# Tuning a minibinder against a Methanobrevibacter 4Fe-4S binding protein

A loop cysteine, with a histidine and a valine just before it, is the landmark of this site on a 4Fe-4S binding protein from Methanobrevibacter. Our 80-residue minibinder approaches it with helices 1 and 4. All structures and binding effects here are computed, and nothing has been measured.

Target sequence: MLRILVDEDKCIACGNCAEICPKSAKIWEITNVARILDLRYCHVCTLCAMECPTNCIKILRPGEDE

Starting binder: SKKKKIIIALGENIIKLAKESGEDLSDLIDAAQKLVDSVKAGEDNLKEFAKIFKKLAKNADGYPEQLKMMIDALIEVLEQ

This is the structural model for those sequences.
Amino acid sequence: MLRILVDEDKCIACGNCAEICPKSAKIWEITNVARILDLRYCHVCTLCAMECPTNCIKILRPGEDE
Amino acid sequence: SKKKKIIIALGENIIKLAKESGEDLSDLIDAAQKLVDSVKAGEDNLKEFAKIFKKLAKNADGYPEQLKMMIDALIEVLEQ
Repeated sequence: MLRILVDEDKCIACGNCAEICPKSAKIWEITNVARILDLRYCHVCTLCAMECPTNCIKILRPGEDE
Repeated sequence: SKKKKIIIALGENIIKLAKESGEDLSDLIDAAQKLVDSVKAGEDNLKEFAKIFKKLAKNADGYPEQLKMMIDALIEVLEQ
């Protein structure tokens, strides 16, 4: 099962992950931290991790360990 | 715009991944580079590029899975 992990200690709630995500409103909610809503819409393009200034986003494909 | 930013990011990372793969993906790299250049120049030809990437995707059986995923995302954005 696809997982996207956000390290809340590193997250600065800048919103870059949501800004660059093709499916932003379905996948991301930005409050005091970035939070995943629904990964069924995710293309697994990894742009959110690439654009994160604190590198707080980790994308785990099925069978991958944290 | 947000759409242009997303297209440029997808195109540039497709080029990066294609070059790192060790496969001969020159057609994909050339198409992605032309798309990025076109969008940066303010040209409005996204539907033409969608057709190009759809044709490339049909022949992508040997492509790395991450690259296929980025191409699919790019096609969807180009057709919005």

Each variant is compared with the baseline, meaning the best design so far. Swaps are always in the binder.

## A32N

A32, in helix 2, has no steady contact with the target. For the A32N variant, we'd expect weaker binding than the baseline's. No reliable bound structure emerges. Contacts don't explain this, though asparagine is a poorer helix former than alanine and may unsettle the fold.

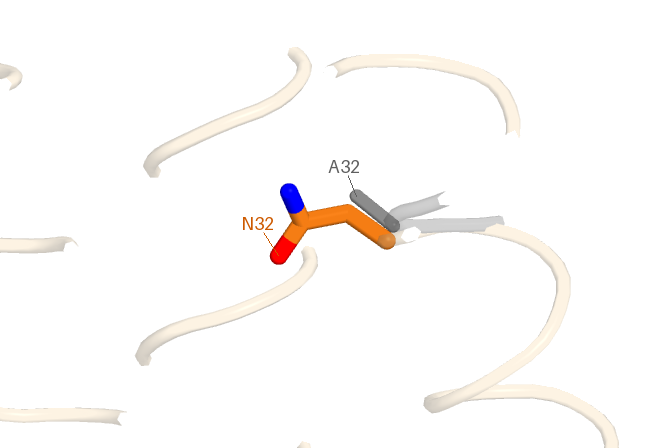
A32N has no target residue near enough to draw; close-ups show the old side chain in gray, the new in orange and target residues in blue. Each close-up shows one of several predicted models, with close polar atoms joined by dashes; the discussion ignores those that don't recur across predictions.

## K5R

K5, in helix 1, rests against the target's I20. When it comes to K5R, predicted binding stays about where it was. Arginine keeps that contact and adds a salt bridge to the target's E19, but an exposed charge pair may gain little in competition with water. The baseline keeps lysine.

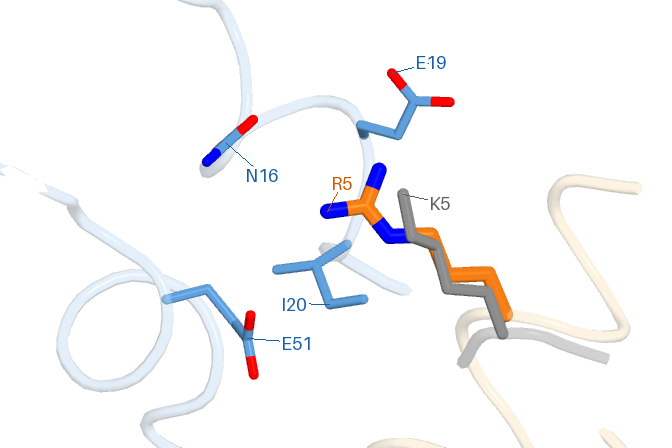
K5R with target residues N16, E19, I20 and E51.

## L25A

L25 sits in a binder loop, with no lasting target contact. Following L25A, the binder is predicted to bind more weakly. Its placement on the target becomes uncertain, possibly because the smaller side chain removes packing within the binder.

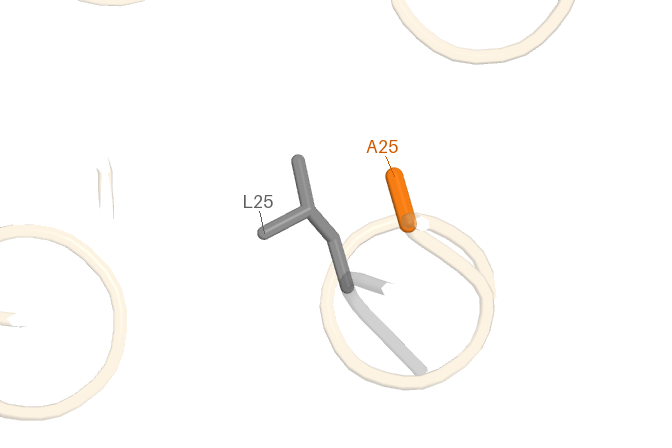
L25A, with no target residue close enough to show.

## K5R + D72P + A73L

K5 lies against the target's I20, while in helix 4, D72 grazes the target's H43 and A73 rests on it. For this variant, we'd expect stronger binding, and it becomes the baseline.

L73 reaches the target's P22, K23, H43 and C45. R5 keeps I20 and now pairs with E51, while P72 still only brushes H43. Elsewhere, binder N13 gains hydrogen bonds to the target's T46 and C45 backbone, and binder M69 settles against H43. Binder A9 loses its contact with I20, and E76 its hydrogen bond to H43.

Leucine filling space that alanine leaves open is a plausible explanation. However, neither helix 4 swap is tested alone, so we can't assign the credit.

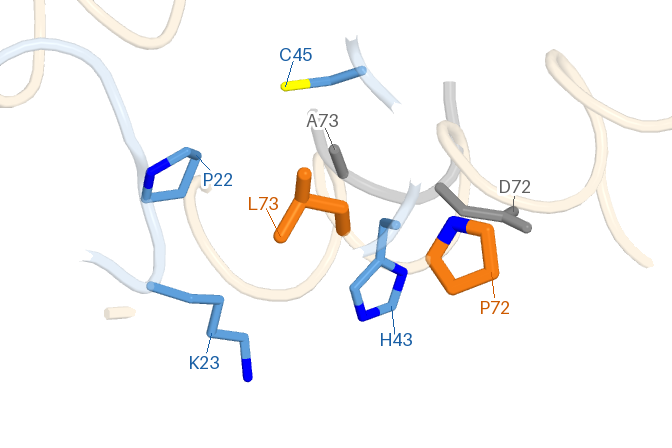
A73L and D72P with target residues P22, K23, H43 and C45.

## K2M + I6V + L10I

Along helix 1, K2 touches the target's E19, I6 meets I20 and P22, and L10 meets C45 and L47. With these swaps, predicted binding gets much worse. There is no trustworthy complex to inspect. Losing a charge, shortening one hydrophobic side chain and moving another's branch point could each contribute.

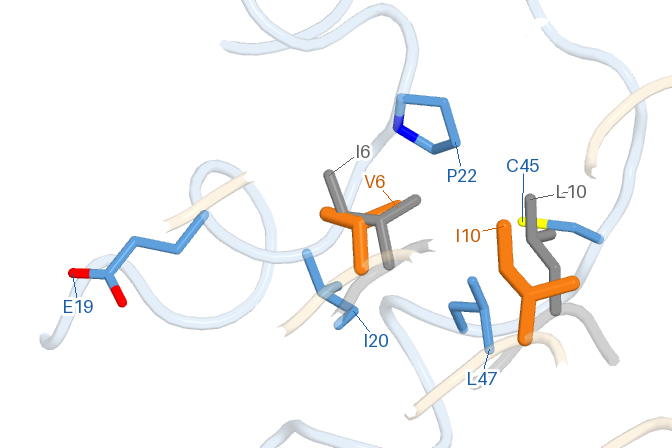
I6V and L10I with target residues E19, I20, P22, C45 and L47.

## Q66Y

Q66, in helix 4, hydrogen-bonds to the target's V44 backbone and to R61. Following Q66Y, the modelled binder holds on more weakly. Tyrosine only skims R61, and the hydrogen bonds are gone. Glutamine's flexible amide can both donate and accept, and the rigid ring probably can't put its hydroxyl in an equivalent spot.

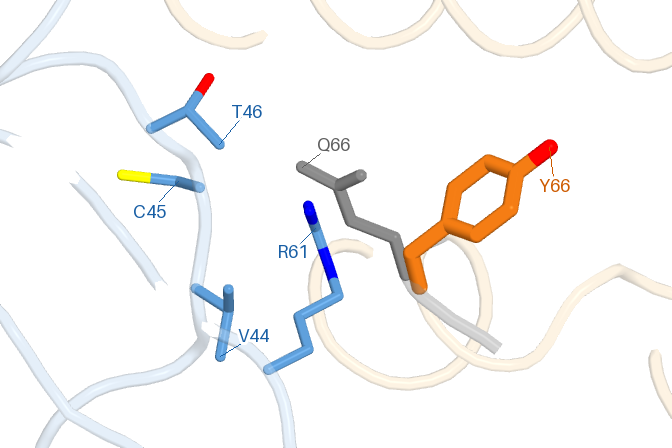
Q66Y with target residues V44, C45, T46 and R61.

## I6Y + M69Y + M70L

I6 covers the target's I20 and P22. In helix 4, M69 lies against H43 and V44 with a backbone hydrogen bond to H43, and M70 touches C45. For this variant, we'd expect far weaker binding. It finds no dependable docking position. The tyrosines may crowd the interface, but their effect can't be separated from the leucine's here.

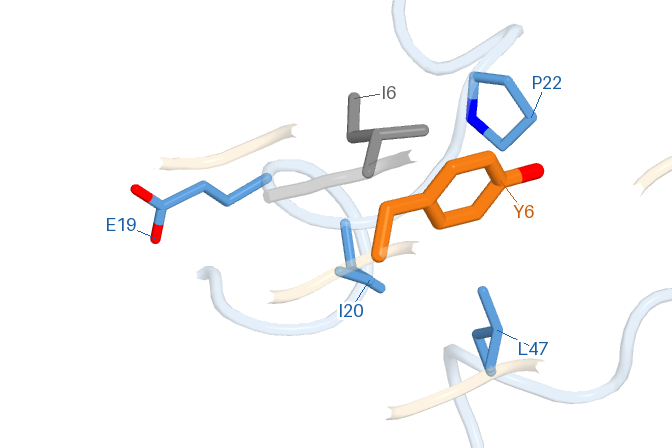
I6Y with target residues E19, I20, P22 and L47.

## M70L

This swap alone changes the methionine resting on the target's C45. When it comes to M70L, predicted binding drops sharply. The bound arrangement is again uncertain, so the previous variant's tyrosines aren't needed for such a loss. Leucine is hydrophobic too, but it is shorter and branched, and probably can't follow methionine's path to the cysteine.

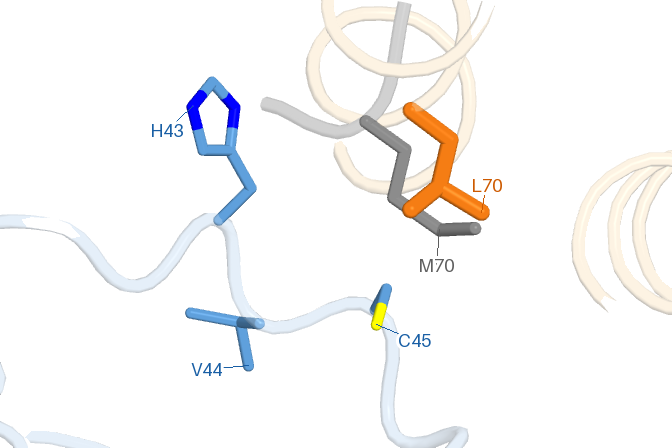
M70L with target residues H43, V44 and C45.

## V77M

V77, late in helix 4, contacts the target's P22. Following V77M, the binder should bind about as strongly as before, by prediction. Methionine keeps the P22 contact, and binder Q66 gains one with the target's V44. This edge position seems to have room for either side chain, and valine stays.

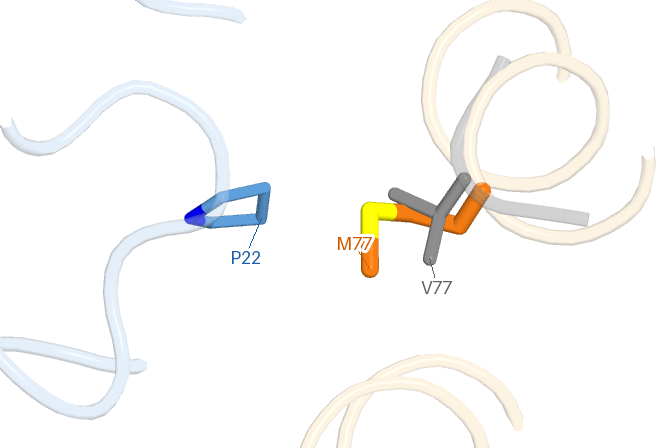
V77M with target residue P22.

## M69F

M69 nestles against the target's H43 and V44. For M69F, we'd expect binding far weaker than the baseline's. No convincing complex forms in the model. A stiff ring likely can't adapt to this loop the way a flexible methionine does.

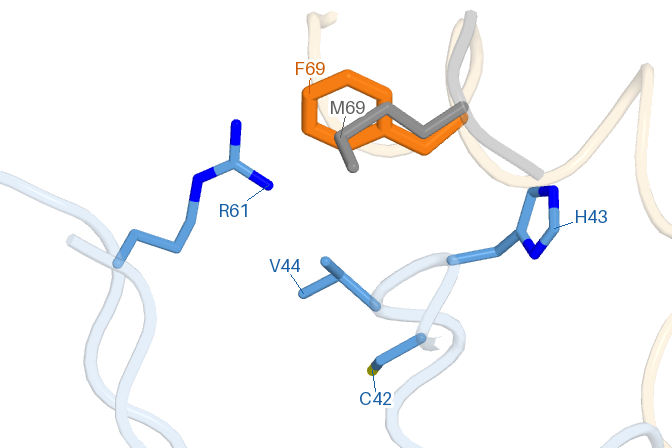
M69F with target residues C42, H43, V44 and R61.

## L10F

L10 sits against the target's C45 and L47. With L10F, predicted binding gets much worse. The binder has no well-defined placement. Since the earlier variant containing L10I also suffers, I'd suspect this spot needs leucine's shape as well as its hydrophobicity.

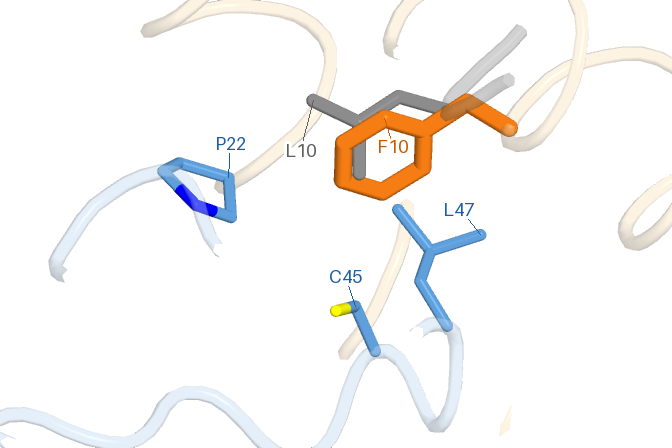
L10F with target residues P22, C45 and L47.

## K2R

K2, at the start of helix 1, leans on the target's E19. Following K2R, the binder is predicted to bind more strongly, and this becomes the baseline. R2 forms a salt bridge with E19 and hydrogen-bonds to the backbone of the target's E19 and C21. Arginine's broad guanidinium group can probably serve several acceptors at once more easily than lysine's amine.

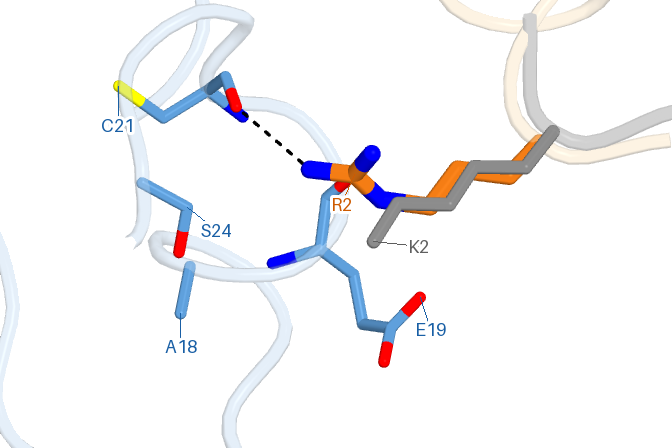
K2R with target residues A18, E19, C21 and S24.

## A9S + N13W + M69L

In the current model, A9 touches the target's I20 and L47. N13 hydrogen-bonds to T46 and the C45 backbone and rests on M50, while M69 holds H43 and V44. For this variant, we'd expect far weaker binding. The complex is too uncertain to read contacts from. Serine brings polarity to a greasy patch, tryptophan replaces a small amide with bulk, and leucine adds branching, so any of them could be responsible.

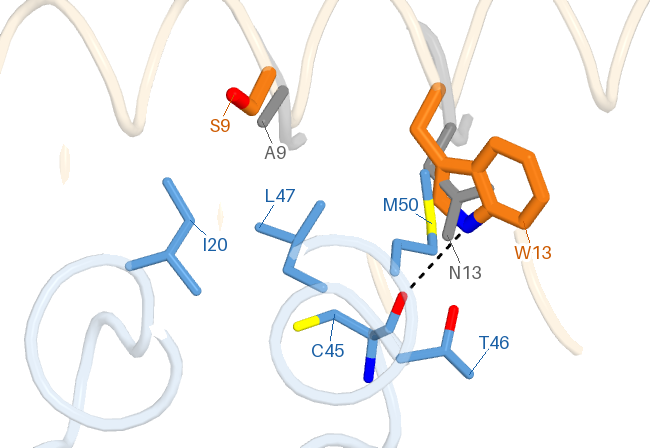
N13W and A9S with target residues I20, C45, T46, L47 and M50.

## I6T

I6 fits against the target's I20 and P22. When it comes to I6T, predicted binding falls a long way. No reliable binding position remains. Threonine is smaller and presents a hydroxyl to a nonpolar surface. A need for a snug hydrophobic fit would also be consistent with the variants containing I6V and I6Y.

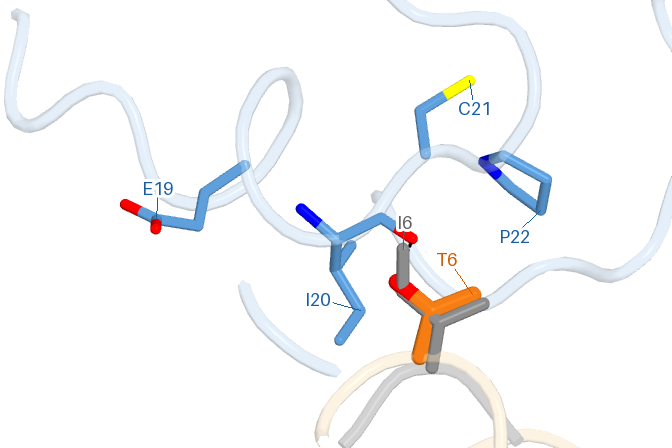
I6T with target residues E19, I20, C21 and P22.

## I14M

I14, in helix 1, makes no steady target contact. Following I14M, the modelled binder binds more strongly, and the swap joins the baseline. M14 has no steady target contact either, so the interface doesn't explain the gain. Methionine may suit the helix or the binder's internal packing better.

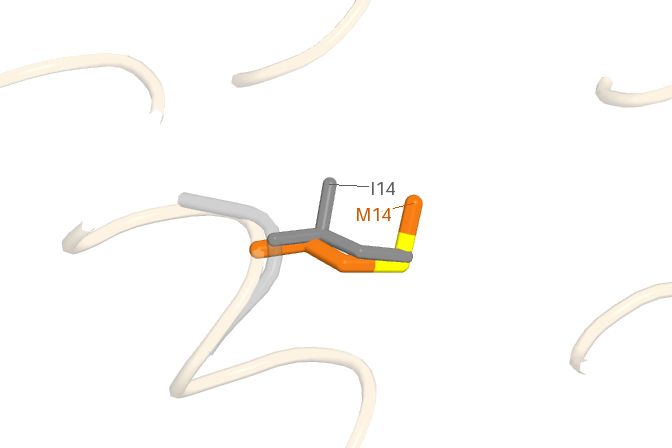
I14M, with no target residue within drawing range.

## K54R

K54, in helix 3, has no persistent contact with the target. For K54R, we'd expect binding on par with the baseline's. Arginine keeps the charge and makes no steady contact either, which probably explains why little changes. Lysine stays.

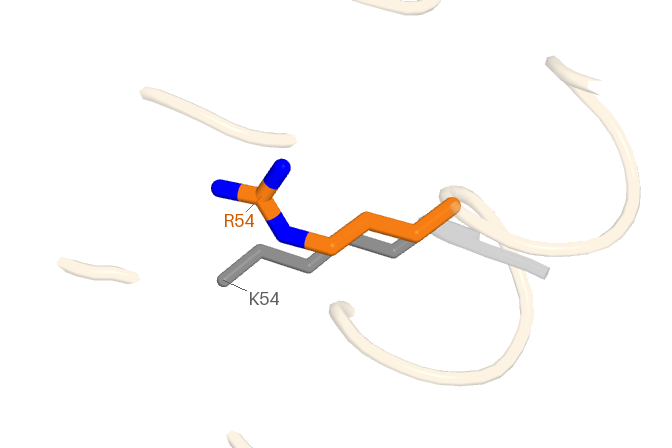
K54R, with no target residue nearby to draw.

## What this target wants from a binder

The best design carries K2R + K5R + I14M + D72P + A73L. Its predicted binding is far stronger than the starting binder's, and its interface is modelled with confidence.

Final binder: SRKKRIIIALGENMIKLAKESGEDLSDLIDAAQKLVDSVKAGEDNLKEFAKIFKKLAKNADGYPEQLKMMIPLLIEVLEQ

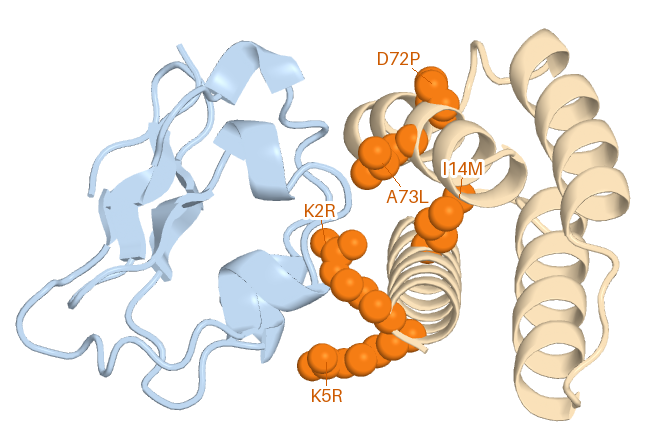
The final complex, with the target in pale blue, the binder in pale orange and side chains that differ from the start as orange spheres.

The predictions favor a closely fitted, nonaromatic hydrophobic center. On helix 1, that means I6 against the target's I20 and P22, and L10 against C45 and L47. On helix 4, it means flexible methionines at 69 and 70 along the H43 to C45 loop. Leucine at 73 spans P22, K23, H43 and C45, though its benefit is seen only alongside other swaps. Position 77 accepts valine or methionine.

Around that center, they favor polar side chains that reach the target's backbone: R2 at E19 and C21, and Q66 at V44 and the neighboring R61. N13 plays a similar part at C45 and T46, though it is never swapped alone. Binder R5 and E76 pair with the target's E51 and K23, but arginine at 5 shows no predicted gain by itself.

The models argue against aromatic rings at binder positions 10, 66 and 69, threonine at 6 and leucine at 70. Away from the interface, they favor keeping L25 and A32 and using methionine at 14, probably because these support the fold that presents the binding helices.